Biochemist: What is the target, and where does the binder sit?

Structural biologist: It is a YcgL domain-containing protein from Marinobacter guineae, possibly just one domain of it. The binder, a nanobody, covers a patch of strands bordered by helices and loops.

Biochemist: Here is the target sequence: MTHHFAVCTNNEGFEASLEPRKLYQVVEDEAAASHGMMRIIDESGEDYLYPAQLFTRLELPETLEKQLSDVA

And the starting nanobody: QVQLQESGGGLVQAGGSLRLSCAASGTISGIDSMGWYRQAPGKEREFVAAIFRNGGTYYADSVKGRFTISRDNAKNTVYLQMNSLKPEDTAVYYCAVLVWDSSTSSYDDYWGQGTQVTVSS

How should I read the positions and results?

Structural biologist: Numbering runs sequentially along each chain, with no antibody scheme. Every structure and binding outcome here is computed, not measured. The target's strands present Met37, Arg39 and the stretch from Tyr48 to Pro51. Helical Ala31, Ala32 and His35 lie to one side, near Asp29, with Phe14 and Gln53 toward the other. Each trial is compared with the baseline, the best design so far.

Biochemist: What does Asp109→Trp in the binder's CDR3 do?

Structural biologist: It is expected to reduce affinity sharply. Asp109 lies against the target's Ala31 and His35, and with tryptophan there is no reliable placement of the nanobody. A bulky ring may be a poor substitute for a small carboxylate beside that helix.

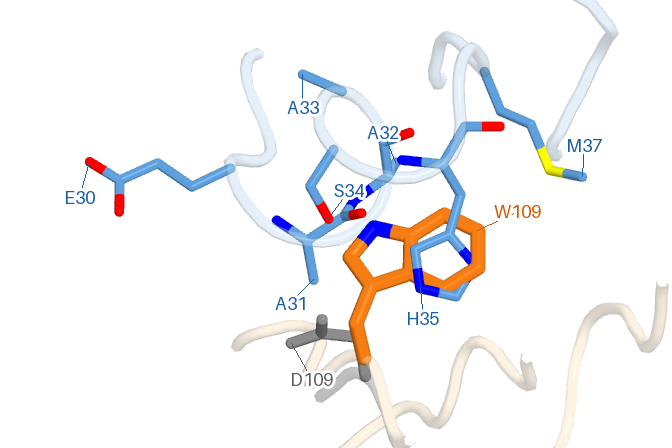
Asp109→Trp laid onto the baseline's pose near target Ala31 and His35, with the old side chain gray, the new one orange and target residues blue. These views use one predicted model apiece and draw its polar contacts as dashes; only those that persist from model to model count as bonds in the text.

Biochemist: What about Ala50→Ile in CDR2, together with Leu98→Phe and Asp109→Leu in CDR3?

Structural biologist: That variant is far less likely to bind, by the model. In the baseline, Ala50 grazes the target's Met37, Leu98 nestles among its Ala31, Ala32, His35, Met37 and Leu49, and Asp109 meets the helix. The variant has no dependable pose, and this trial cannot apportion blame.

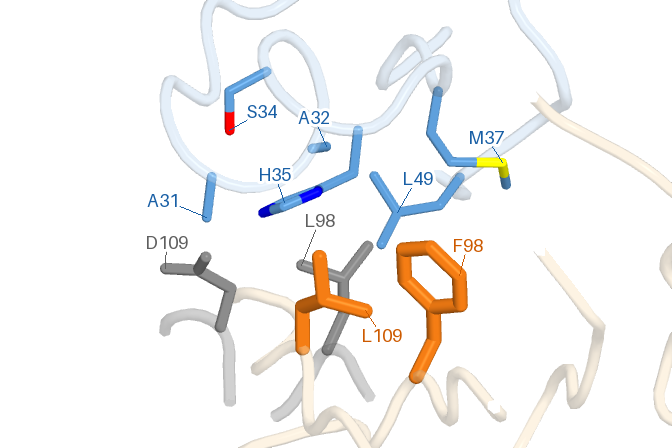
Leu98→Phe and Asp109→Leu, with target Ala31, Ala32, His35, Met37 and Leu49.

Biochemist: And Leu98→Phe alone?

Structural biologist: By itself it is expected to reduce affinity greatly, and the complex becomes uncertain. Leucine fills a largely nonpolar hollow between the target's helix and strand. Phenylalanine is hydrophobic too, so I suspect its larger, flat ring is the wrong shape.

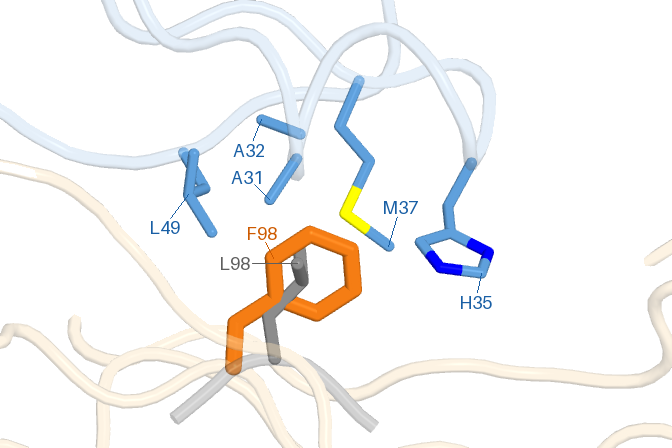
Leu98→Phe among target Ala31, Ala32, His35, Met37 and Leu49.

Biochemist: How does Leu98→Glu fare?

Structural biologist: The model makes it much less likely to bind, and finds no convincing arrangement. Glutamate is closer to leucine in size, but burying a charge against the target's Met37 and Leu49 would probably cost a lot of hydration.

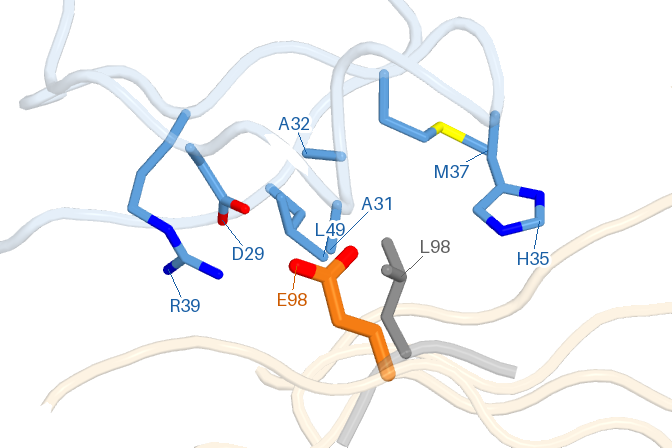
Leu98→Glu, with target His35, Met37, Arg39 and Leu49.

Biochemist: What happens with only Asp109→Leu?

Structural biologist: Affinity is expected to fall steeply, again without a trustworthy pose. Leucine is much smaller than tryptophan, so bulk alone seems an insufficient explanation. The target's His35 may prefer a short, polar, negative neighbour.

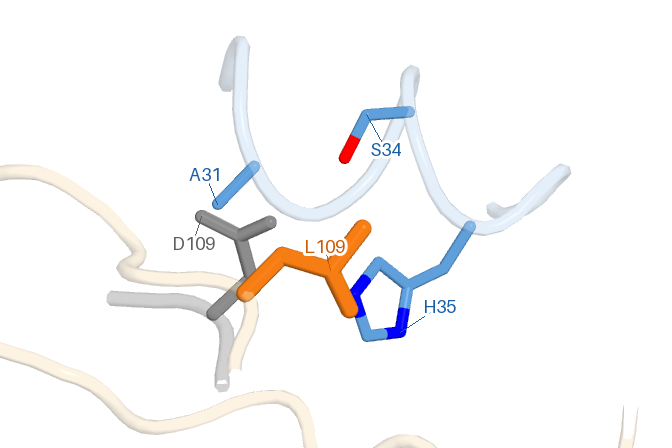
Asp109→Leu laid onto the baseline's pose, near target Ala31, Ser34 and His35.

Biochemist: And the adjacent CDR3 mutation, Tyr110→Pro?

Structural biologist: Binding becomes far less likely, by the model. Tyr110 only brushes the target's His35, so its contacts don't explain why the pose is lost. Proline restricts the backbone and removes an amide hydrogen, which could distort the end of CDR3. The starting design remains the baseline.

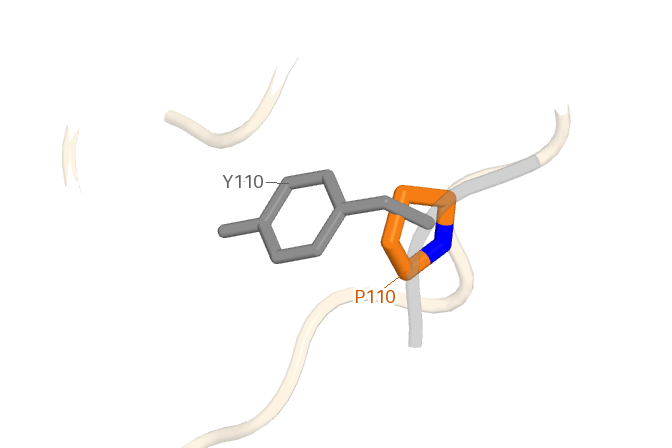
Tyr110→Pro laid onto the baseline's pose, with no target residue close enough to be drawn.

Biochemist: What does Tyr58→Ser in CDR2 do?

Structural biologist: It is expected to enhance affinity, and becomes the baseline. The tyrosine rests on the target's Pro51, Gln53 and Leu54. Serine keeps Pro51, gives up Leu54 and hydrogen-bonds to Gln53. Elsewhere, the binder's Tyr37 gains a hydrogen bond to target His35 and its Asn54 reaches target Phe14, while Leu98 loses target Ala32 and Asp109 loses target Ala31. The smaller side chain may let the whole nanobody settle differently.

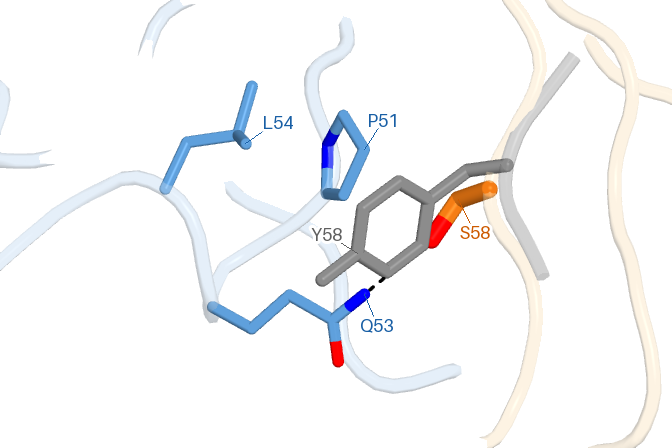
Tyr58→Ser beside target Pro51, Gln53 and Leu54.

Biochemist: With Ser58 in place, what about Asp32→Gln in CDR1?

Structural biologist: It is less likely to bind, by the model, though this is no collapse. The binder's Asp32 sits against the target's Leu49, whereas glutamine hardly reaches it. That looser contact, or the missing charge, may account for the decline.

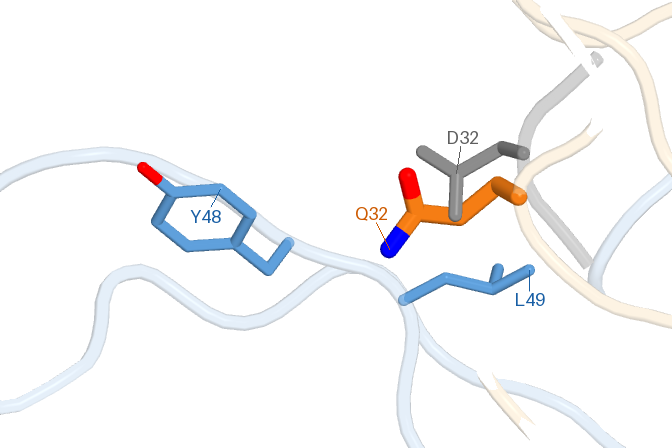
Asp32→Gln near target Tyr48 and Leu49.

Biochemist: How about Leu98→His?

Structural biologist: That is expected to reduce affinity severely. Leucine's packing against the target's Ala31, His35, Met37 and Leu49 gives way to an unresolved complex. Histidine is both flat and polar, so it plausibly combines the drawbacks of phenylalanine and glutamate.

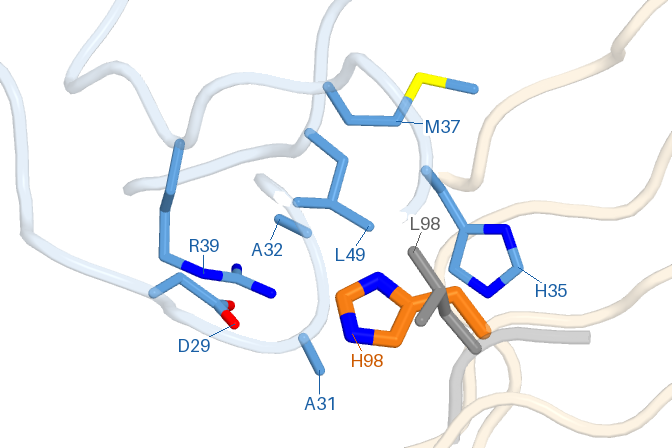
Leu98→His, with target Ala31, His35, Met37 and Leu49.

Biochemist: What comes of Gly56→Asp in CDR2?

Structural biologist: The model rates it far less likely to bind. Glycine skims the target's Gly13 and Phe14, while aspartate presses on Phe14. The binder's Tyr59 gains a backbone hydrogen bond to target Gln53, and Leu98 and Asp109 recover their alanine contacts. But the binder's Ser33 leaves target Met37, its Phe52 leaves target Tyr50, and its Tyr37 loses a hydrogen bond to His35. A carboxylate against an aromatic ring may push the interface out of register.

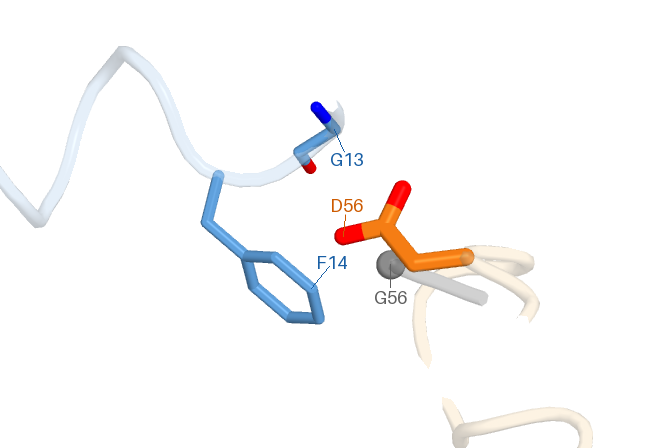
Gly56→Asp next to target Gly13 and Phe14.

Biochemist: Suppose Ser58→Tyr is combined with Leu98→Gly and Ser103→Asp in CDR3?

Structural biologist: A large loss of affinity is expected, and no pose is credible. The combination undoes the favorable serine, strips away the side chain that fills the target's hollow, and adds charge where the binder has no consistent contact. I suspect the emptied hollow, but glycine is not tested alone.

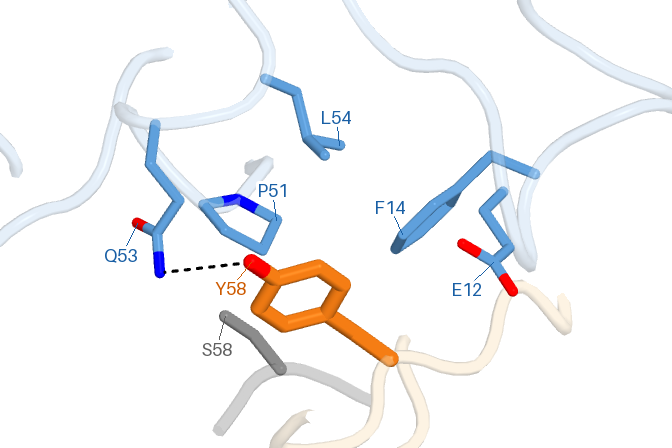
Ser58→Tyr, with target Phe14, Pro51, Gln53 and Leu54.

Biochemist: And Arg53→Lys in CDR2, with Leu98→Glu and Ser106→Thr in CDR3?

Structural biologist: Together they leave the nanobody much less likely to bind, by the model, with its position undetermined. In the baseline, Arg53 leans on the target's Tyr48, and Ser106 lightly touches its Asp29 and Arg39. Those swaps are conservative, but Leu98→Glu is already damaging alone in the starting design, so we learn little about them.

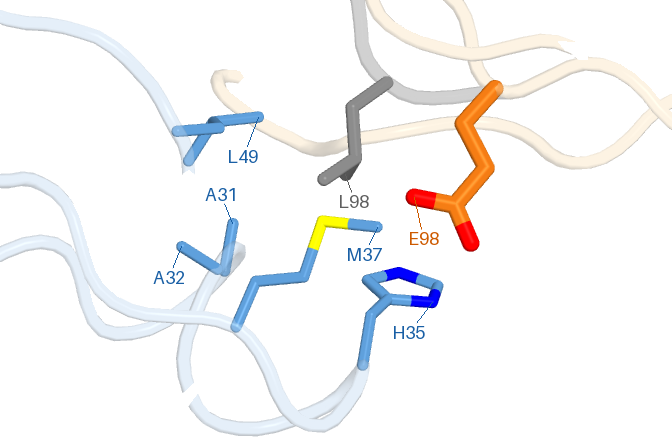
Leu98→Glu, with target Ala31, Ala32, His35, Met37 and Leu49.

Biochemist: What does Phe52→Trp in CDR2 give?

Structural biologist: It is expected to reduce affinity drastically. Phe52 is surrounded by the target's Phe14, Met37, Leu49, Tyr50 and Pro51, and tryptophan yields no reliable complex. That hydrophobic surface seems to fit a single ring, with little room for a fused pair.

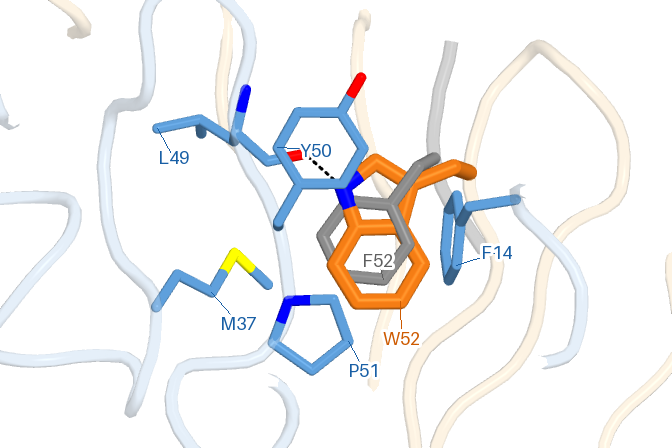
Phe52→Trp among target Phe14, Met37, Leu49, Tyr50 and Pro51.

Biochemist: How does Asp109→Gln compare?

Structural biologist: By the model, binding is far less likely. In this baseline Asp109 both packs against and hydrogen-bonds to the target's His35, but with glutamine the pose is uncertain. Taken with tryptophan and leucine, this suggests that polarity is not enough, and that aspartate's charge or short reach matters.

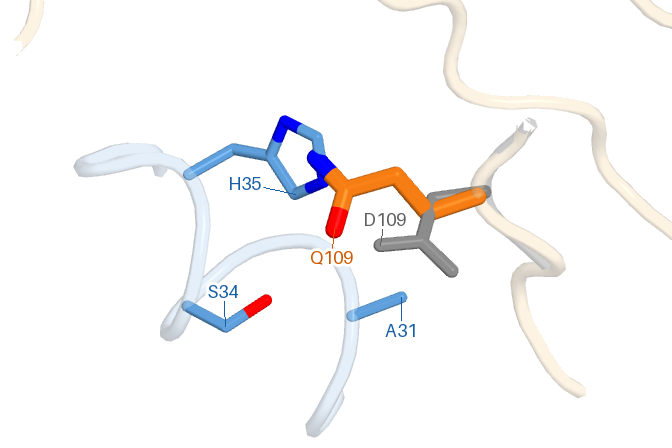
Asp109→Gln laid onto the baseline's pose, near target Ala31, Ser34 and His35.

Biochemist: What about Phe52→Tyr, Arg53→Gln and Asn54→Ile, all in CDR2?

Structural biologist: The set is expected to enhance affinity and is carried forward. Tyr52 keeps the same partners as phenylalanine, consistent with a single ring fitting. The binder's Gln53 has only a faint contact with target Tyr48, and Ser58 loses its hydrogen bond. Where Asn54 meets just the target's Phe14, Ile54 also reaches Ser17, Tyr48 and Tyr50. Hydrophobic packing on those aromatics is an attractive explanation, but no mutation here is isolated.

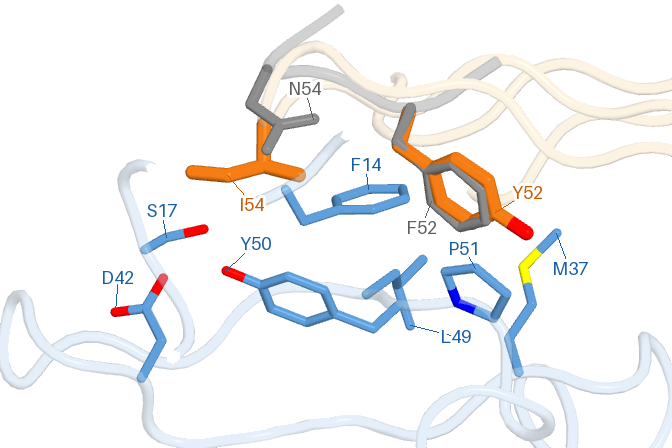
Phe52→Tyr and Asn54→Ile, with target Phe14, Ser17, Met37, Leu49, Tyr50 and Pro51.

Biochemist: On that baseline, what does Tyr107→Val in CDR3 do?

Structural biologist: It is more likely to bind, by the model, so it becomes the baseline. The backbone hydrogen bond to the target's Asp29 survives. Tyrosine lies against target Asp29, Arg39 and Leu49, whereas valine tucks against Ala31, Ala32 and Leu49. The binder's Asp32 now forms a salt bridge with target Arg39, its Gln53 settles on Tyr48, and its Ser106 on Asp29. In exchange, Leu98 loses Ala31 and Ser105 loses its backbone hydrogen bond to Arg39. Valine probably suits the small nonpolar patch, and removing the ring may free the arginine to pair.

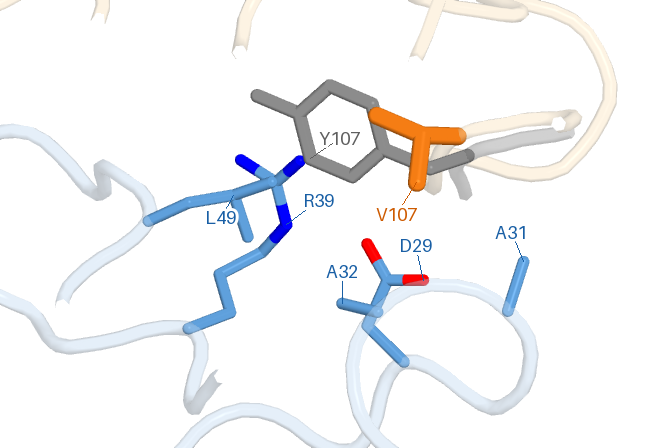
Tyr107→Val, with target Asp29, Ala31, Ala32, Arg39 and Leu49.

Biochemist: What does Leu98→Glu do in this setting?

Structural biologist: Once more it is expected to reduce affinity greatly, leaving no dependable pose. Leu98 still packs against the target's His35, Met37 and Leu49, and the changes around it apparently make a buried charge no more welcome.

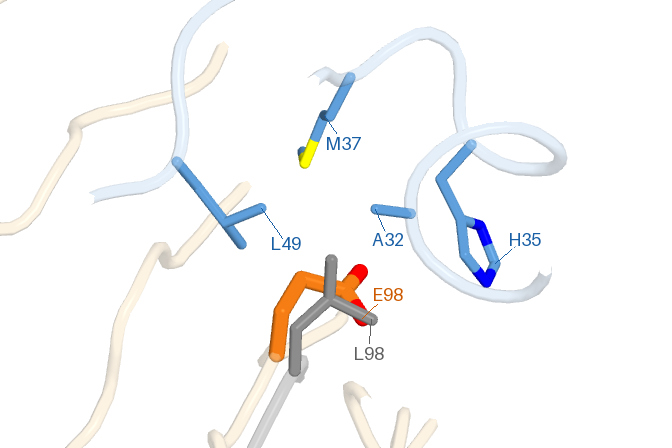
Leu98→Glu beside target Ala32, His35, Met37 and Leu49.

Biochemist: And Ser33→Ala in CDR1?

Structural biologist: Affinity is expected to stay about the same, so the baseline keeps serine. Either residue packs against the target's Met37, suggesting that the hydroxyl adds little.

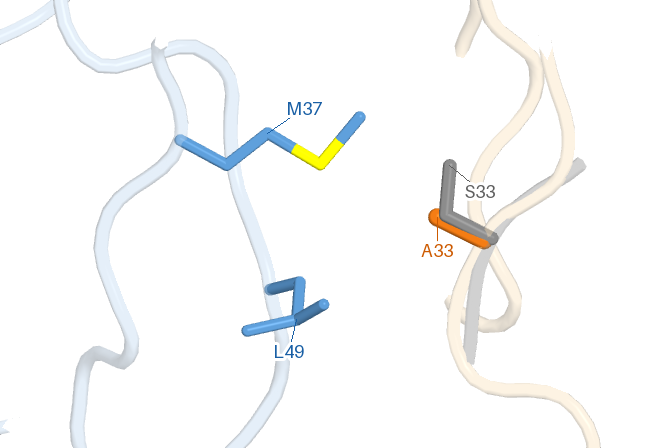
Ser33→Ala near target Met37 and Leu49.

Biochemist: Which design is best overall?

Structural biologist: The one carrying Phe52→Tyr, Arg53→Gln, Asn54→Ile, Tyr58→Ser and Tyr107→Val. By the model it is far more likely to bind than the start, and its interface is confidently predicted. Its sequence is: QVQLQESGGGLVQAGGSLRLSCAASGTISGIDSMGWYRQAPGKEREFVAAIYQIGGTSYADSVKGRFTISRDNAKNTVYLQMNSLKPEDTAVYYCAVLVWDSSTSSVDDYWGQGTQVTVSS

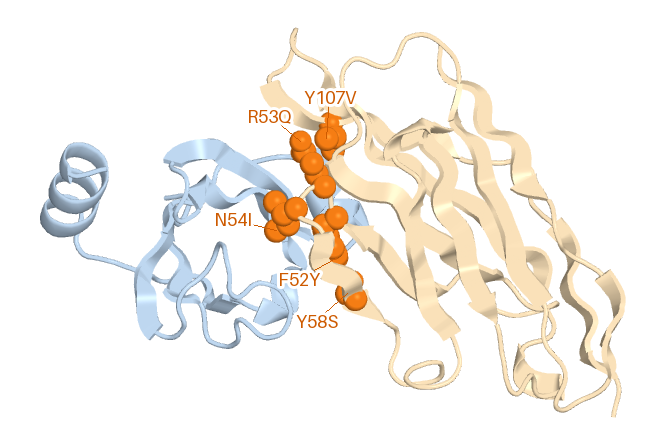
The whole final complex, with the target pale blue, the binder pale orange and side chains that differ from the start as orange spheres.

Biochemist: So what does this target want from a binder?

Structural biologist: The predictions favor closely fitted hydrophobic side chains around the target's Met37 and Leu49: leucine at binder position 98, a single aromatic ring at 52 and compact valine at 107. Isoleucine at 54 suits the target's Phe14, Tyr48 and Tyr50, though its evidence is shared with its neighbours, and serine is preferred to tyrosine at 58.

Around that core, they favor the binder's Asp109 and framework Tyr37 hydrogen-bonding to target His35, and its Asp32 pairing with target Arg39. Position 33 accepts serine or alanine. They argue against rings or charge at 98, tryptophan at 52, aspartate at 56, proline at 110, and trading either Asp32 or Asp109 for the neutral residues tried.